Scientist: A tryptophan on one of the target's strands stands out at this site, with three binder side chains gathered around it. The target is a bacterial DUF4261 domain-containing protein, and the design is a 74-residue minibinder.

The target sequence is PVFNWIWFGLYRTEKGISGYTYGMECFGKDELEIIDADAQPSDVRDFLSSLASYVLEYDVTLHDGETIGFSADEKHSIVRSQGVALPDRMTLKISYGIS

The starting binder is PDLEEIRKKFKKIHVWIDPKTGEIIIIIENFPEEEIPKLVEKYRKELLKAMKEDPEVKKVEIIVDGEVKFVKEQ

Computed backbone of the complex, before any changes:
Amino acid sequence: PVFNWIWFGLYRTEKGISGYTYGMECFGKDELEIIDADAQPSDVRDFLSSLASYVLEYDVTLHDGETIGFSADEKHSIVRSQGVALPDRMTLKISYGIS
Amino acid sequence: PDLEEIRKKFKKIHVWIDPKTGEIIIIIENFPEEEIPKLVEKYRKELLKAMKEDPEVKKVEIIVDGEVKFVKEQ
Repeated sequence: PVFNWIWFGLYRTEKGISGYTYGMECFGKDELEIIDADAQPSDVRDFLSSLASYVLEYDVTLHDGETIGFSADEKHSIVRSQGVALPDRMTLKISYGIS
Repeated sequence: PDLEEIRKKFKKIHVWIDPKTGEIIIIIENFPEEEIPKLVEKYRKELLKAMKEDPEVKKVEIIVDGEVKFVKEQ
């Protein structure tokens, strides 16, 4: 591909740690977001980076309403909606650290 | 799958912004050694410009593959 690296933005909000990807669309995939996670910034970064890498490596298409997990008891909801950090497009919100 | 091995396959730039502390950290991972000096210089200039233009930016840092390459506080 013409663009072969991914930007990850991570920021603290009043409710938690949020993150987003920028560059997934160059590979034909929706950008990913995590909103207000109750988790350490490094945990959010690592999870978002792992999921993005998995999607790109295996050419995975994630769909609105599905769940994804990397172990038997791990389930993360996927919701496609207007981007929070990227308000000009739809992104996939992946649940993480929600209590 | 081995997620750590998969993560190592992709060039990545992570930006952490903390408005409460005024910290900005840029983390560069998995780029070829020959590309790193140009990237570090590019982001060093951008971070210094951000500090100059916005007094709420208190600390900036660049980390490459786990090693701190630039830090400045004000």

Colleague: That is target Trp7. The binder's first strand pairs with the strand carrying it, while the binder's first helix lies against a target helix. All structures and binding effects here come from computation rather than measurement.

Scientist: Take the binder substitution Ile17Val. Is the prediction stronger binding, weaker binding or no change?

Colleague: No real change. This first-strand residue makes backbone hydrogen bonds to target Leu10 and Arg12. Valine keeps both, so the missing carbon probably matters little. The starting design remains the best so far.

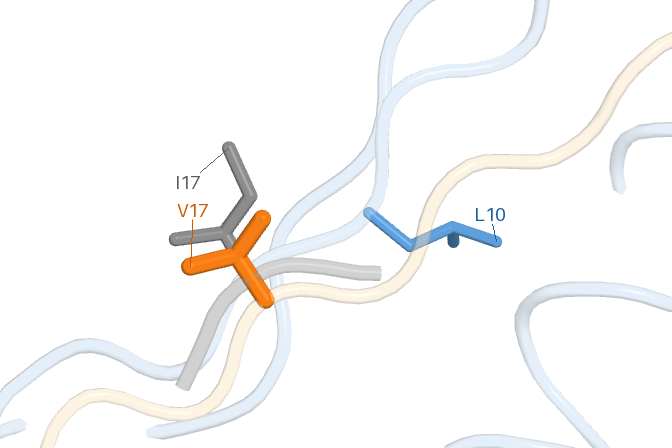
Ile17Val is shown near target Leu10, with the old side chain gray, the new one orange and target residues blue. The close-ups each come from a single predicted structure, whose polar contacts are dashed; some don't hold up in repeat predictions, and the text doesn't count them.

Scientist: Is the Ile27Phe mutant predicted to bind more strongly or more weakly than the best design so far?

Colleague: Neither, it is about on par and isn't kept. On the binder's second strand, the ring touches target Arg45 just as isoleucine does, reaching no new partner. Binder Pro1 loses contact with target Tyr58.

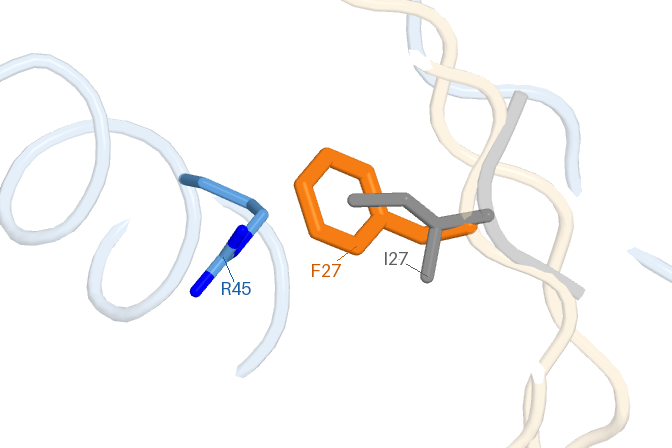
Ile27Phe is shown beside target Arg45.

Scientist: Does Lys11His sacrifice predicted binding strength?

Colleague: Yes, so lysine stays. In the loop before the binder's first strand, it rests against target Trp5 and makes a backbone hydrogen bond to target Ile6. Its flexible chain may suit the indole better than a short ring does, but the mutant's placement is too uncertain to tell.

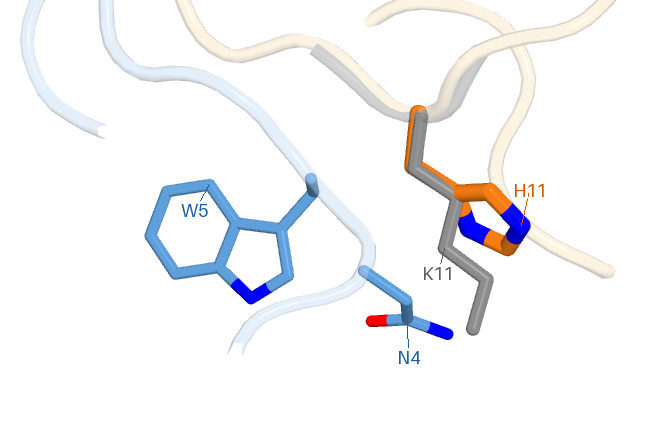
Lys11His is shown with target Asn4 and Trp5.

Scientist: Where does Leu3Phe fall in the predictions: stronger, weaker or unchanged?

Colleague: Essentially unchanged, and leucine stays. From the binder's first helix, leucine touches target Ser50 and Phe70. Phenylalanine also reaches target Tyr54, but binder Pro1 loses target Tyr58, so gain and loss may cancel.

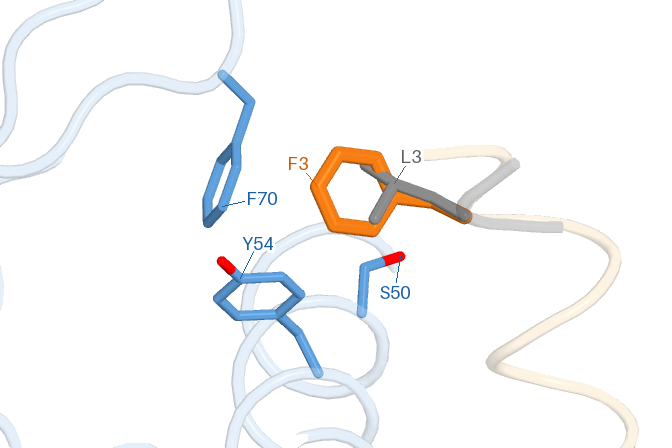
Leu3Phe is shown with target Ser50, Tyr54 and Phe70.

Scientist: Is His14Phe expected to be a stronger or a weaker binder?

Colleague: Much stronger, and it becomes the best design so far. On the binder's first strand, histidine meets target Phe8 and Arg45. Phenylalanine keeps both and adds target Leu10 and Ser49, although binder Ile27 loses its contact with that arginine. A nonpolar ring probably fills this space between the target's strand and helix better, without burying polar nitrogens.

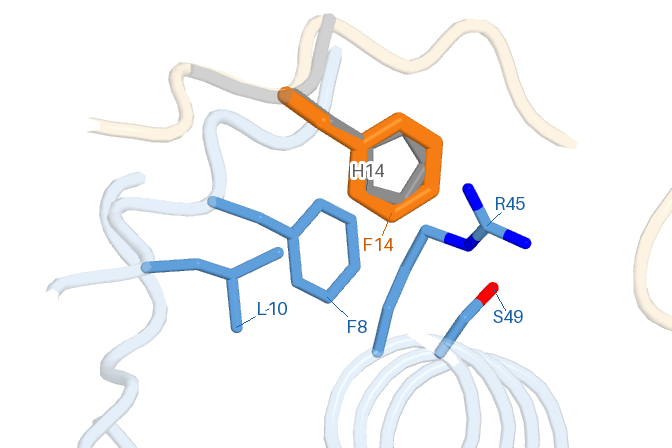
His14Phe is shown among target Phe8, Leu10, Arg45 and Ser49.

Scientist: Does Trp16Glu give up any computed strength?

Colleague: Yes, so it is dropped. This first-strand tryptophan covers target Leu10, Tyr11, Arg12, Ile17 and Pro41. Glutamate keeps only the leucine, while gaining a salt bridge to target Arg45. Binder Ile27 regains that arginine, and binder Arg7 loses its hydrogen bond to target Ser50. One charge pair apparently cannot replace such broad coverage.

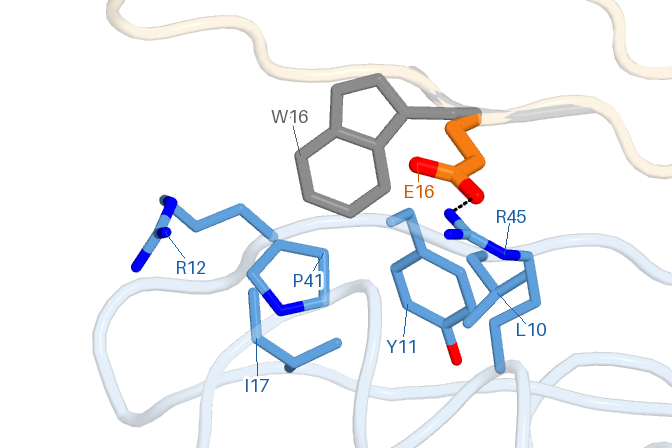
Trp16Glu is shown with target Leu10, Tyr11, Arg12, Ile17, Pro41 and Arg45.

Scientist: Sort Phe31Met for me: predicted stronger, weaker or no change?

Colleague: Far weaker, so phenylalanine stays. Both side chains reach target Trp5 from a binder loop, but a flat ring may support the indole better than a flexible chain. Binder Ile6 gains target Tyr54, while binder Pro1 loses target Tyr58 and binder Lys12 loses its hydrogen bond to target Ser49. These shifts don't fully explain so large a drop.

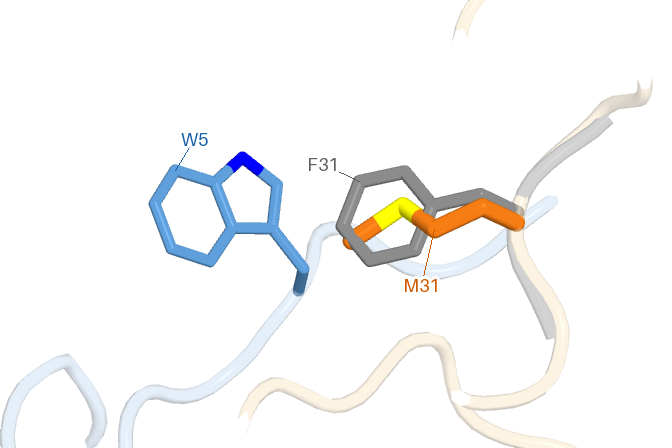
Phe31Met is shown next to target Trp5.

Scientist: Is Phe10Asn modelled as stronger or weaker than the best design so far?

Colleague: Much weaker, and it is discarded. From the loop after the binder's first helix, phenylalanine lies against target Ser53, Leu56 and Glu57. Small, polar asparagine only grazes the leucine. Binder Arg7, Lys9 and Lys12 each lose an interaction with the target helix too, suggesting that the ring steadies its neighbors.

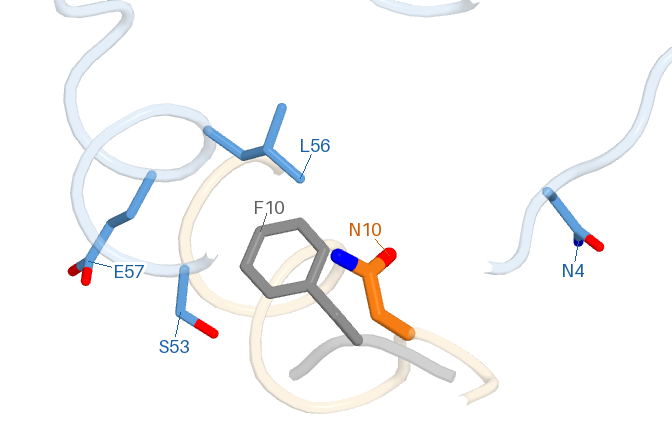
Phe10Asn is shown with target Asn4, Ser53, Leu56 and Glu57.

Scientist: Does Phe10Gly cost predicted strength?

Colleague: Yes, a great deal, so Phe10 remains. Glycine makes no lasting target contact. Binder Ile6, Arg7 and Lys12 pick up contacts nearby, but binder Ile6 and Lys9 lose their side-chain packing with target Glu57. Both replacements point to a need for nonpolar bulk here.

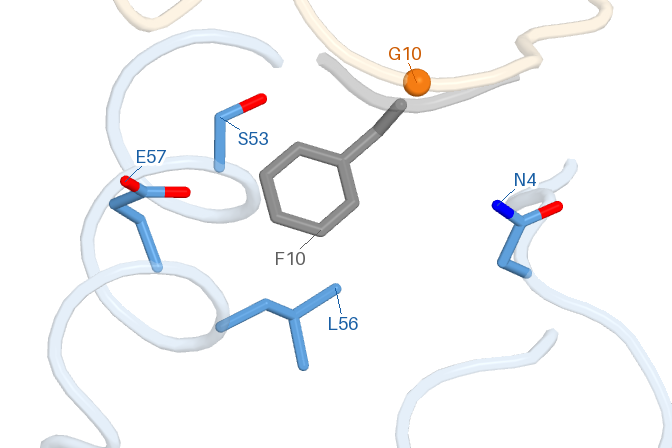
Phe10Gly is shown with target Asn4, Ser53, Leu56 and Glu57.

Scientist: Which predicted bin does Val15Glu go in: stronger, weaker or unchanged?

Colleague: Stronger, and it joins Phe14 in the best design so far. Like valine, glutamate touches target Trp7 from the binder's first strand and keeps the backbone hydrogen bonds to target Phe8 and Leu10. The only addition is binder Pro19 meeting target Arg12. Glutamate gains no salt bridge with the target, and the contacts leave the improvement largely unexplained.

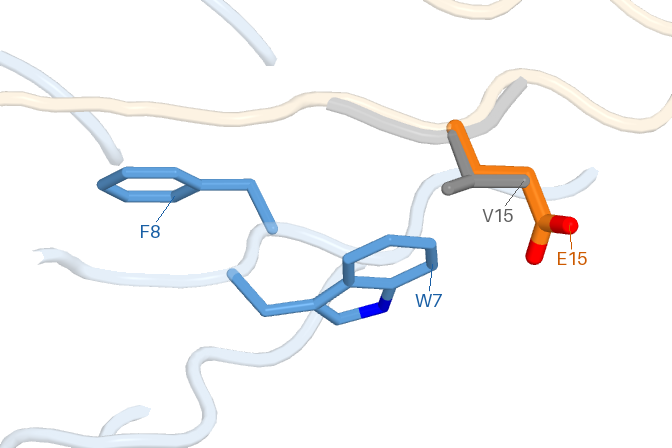
Val15Glu is shown beside target Trp7 and Phe8.

Scientist: Does Lys20Glu come out stronger or weaker in the predictions?

Colleague: Neither, it is about level and isn't carried forward. Lysine in this binder loop touches target Arg12, and glutamate adds a salt bridge to it. Binder Asp18 already pairs with that arginine, which may leave little for a second acid to gain.

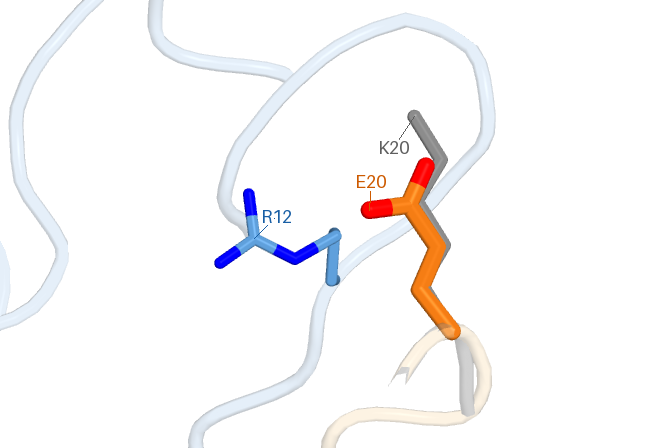
Lys20Glu is shown with target Arg12.

Scientist: Is any expected binding strength sacrificed with Lys12Met?

Colleague: No, it improves, making this the best design so far. At the start of the binder's first strand, lysine touches target Phe8 and hydrogen-bonds to target Ser49 and Ser53. Methionine gives up those bonds but fits against both the phenylalanine and Ser49, while binder Arg7 gains a hydrogen bond to that serine. An uncharged chain is plausibly easier to bury beside the aromatic ring.

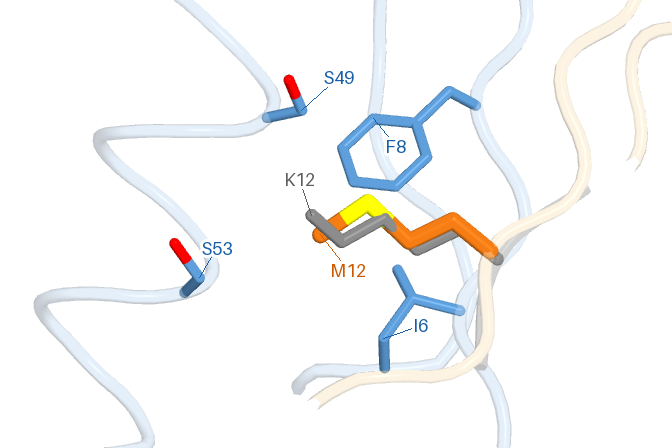
Lys12Met is shown with target Ile6, Phe8, Ser49 and Ser53.

Scientist: How is Phe14Trp predicted to sort: stronger, weaker or no change?

Colleague: Far weaker, so Phe14 is retained. Both rings contact target Phe8, Arg45 and Ser49, so the partners don't explain the loss. Tryptophan may be too bulky for this space, or, like the original histidine, it may bring a polar nitrogen where one fits poorly.

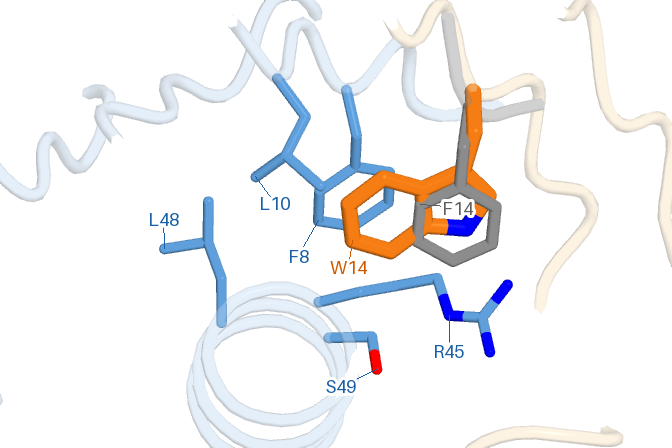
Phe14Trp is shown among target Phe8, Leu10, Arg45, Leu48 and Ser49.

Scientist: Is Ile26Tyr a stronger or weaker binder by prediction?

Colleague: Neither, it roughly matches the best design so far and isn't adopted. Isoleucine on the binder's second strand only brushes target Trp7, and tyrosine does no more despite its larger ring.

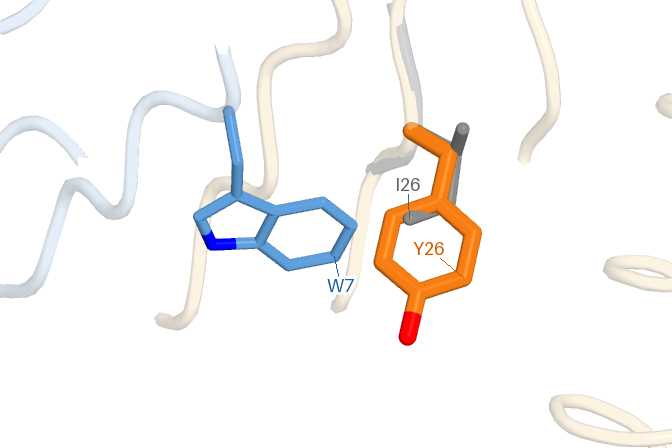
Ile26Tyr is shown near target Trp7.

Scientist: Does Leu3Ala sacrifice modelled strength?

Colleague: No, strength is about preserved, though leucine stays. Alanine loses target Phe70 and scarcely reaches target Ser50, and binder Pro1 leaves target Tyr54. Since neither a larger nor a smaller side chain makes much difference, this end of the binder's helix seems to contribute little.

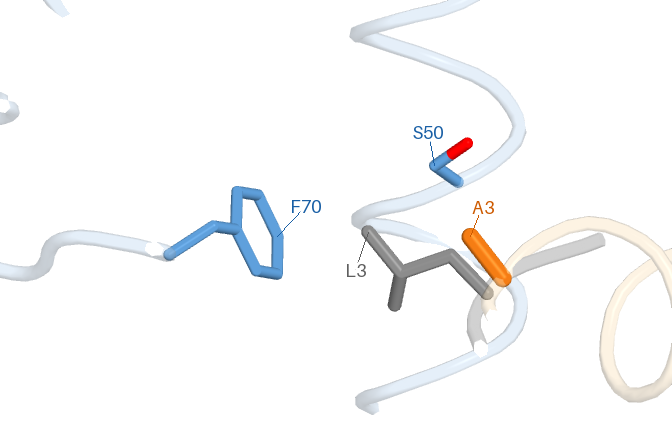
Leu3Ala is shown with target Ser50 and Phe70.

Scientist: Place Ile13Tyr: is it computed to be stronger, weaker or the same?

Colleague: Weaker, so isoleucine stays. Both first-strand residues touch target Trp5 and Trp7 and make backbone hydrogen bonds to target Ile6 and Phe8. Binder Phe10 gains target Ile6 and binder Ile27 gains target Arg45, but binder Tyr43, on the second helix, loses target Trp7. The larger ring may crowd the side chains around that tryptophan.

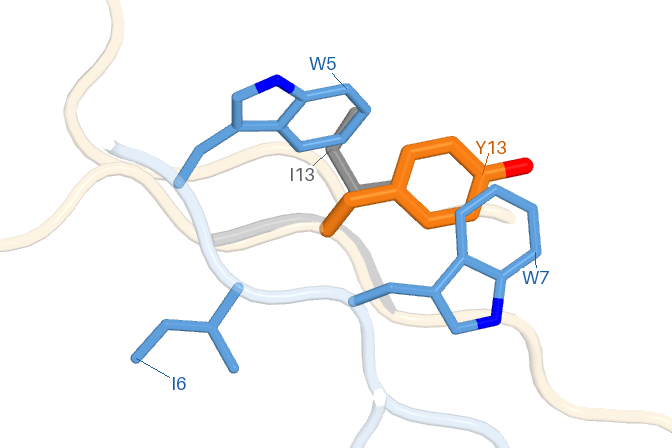
Ile13Tyr is shown with target Trp5, Ile6 and Trp7.

Scientist: Against the best design so far, is Ile26Leu predicted stronger or weaker?

Colleague: Neither, it is about even and isn't kept. Leucine turns isoleucine's glancing touch on target Trp7 into a fuller contact. Other binder residues already surround that indole, so one more may add little.

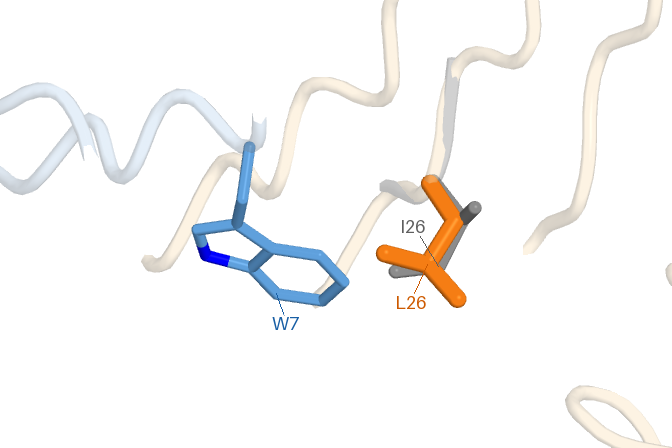
Ile26Leu is shown beside target Trp7.

Scientist: Does Ile6Glu in the binder cost any predicted strength?

Colleague: Yes, and it is set aside. On the binder's first helix, isoleucine rests against target Ser53, Glu57 and Tyr58. Glutamate keeps only the tyrosine and puts a negative charge near target Glu57, which likely repels it. Binder Lys9 loses its packing with that target glutamate, and binder Arg7 loses its hydrogen bond to target Ser49.

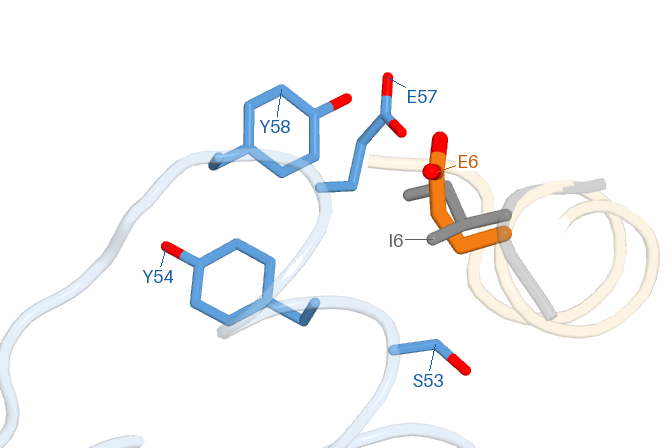
Binder Ile6Glu is shown with target Ser53, Tyr54, Glu57 and Tyr58.

Scientist: Where do the predictions put Ile27Tyr: stronger, weaker or unchanged?

Colleague: About unchanged, so isoleucine stays. In this design it only skims target Arg45 from the binder's second strand, and tyrosine does the same. As with phenylalanine earlier, a ring here finds no new partner.

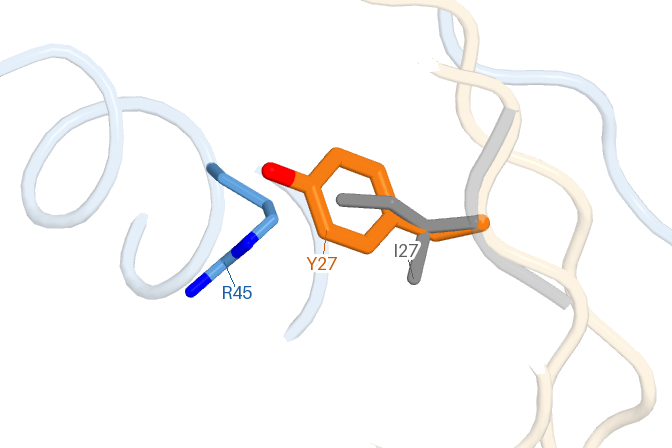
Ile27Tyr is shown near target Arg45.

Scientist: Which design is best overall, then?

Colleague: The one carrying Lys12Met + His14Phe + Val15Glu, all on the binder's first strand. It is predicted to bind far more strongly than the starting design, with a confidently modelled interface.

Its sequence is PDLEEIRKKFKMIFEWIDPKTGEIIIIIENFPEEEIPKLVEKYRKELLKAMKEDPEVKKVEIIVDGEVKFVKEQ

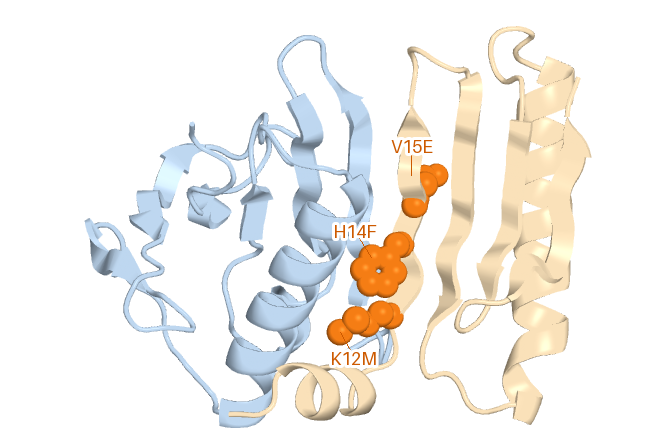
The whole final complex is shown with the target pale blue, the binder pale orange and the side chains that differ from the start as orange spheres.

Scientist: What does this target want from a binder?

Colleague: The predictions favor a strand that pairs with the backbone of target Ile6, Phe8, Leu10 and Arg12, bearing well-sized, mostly nonpolar side chains. Beside target Phe8, they favor methionine at binder position 12 and phenylalanine at 14, where histidine and tryptophan both do much worse. Binder Trp16 supplies broad coverage around target Leu10 and Pro41. Around the target's Trp5 and Trp7, they favor binder Lys11, compact Ile13 and aromatic Phe31, plus Glu15 for reasons that remain unclear.

Along the target helix, the predictions favor a large nonpolar ring at binder position 10 and an uncharged side chain such as isoleucine at binder position 6. Binder positions 3, 17, 20, 26 and 27 tolerate the substitutions tried, without a clear gain. The changes to avoid are stripping away the aromatic rings at binder positions 10, 16 and 31, enlarging Ile13 or Phe14, placing an acid next to target Glu57, and trading broad packing for a single salt bridge.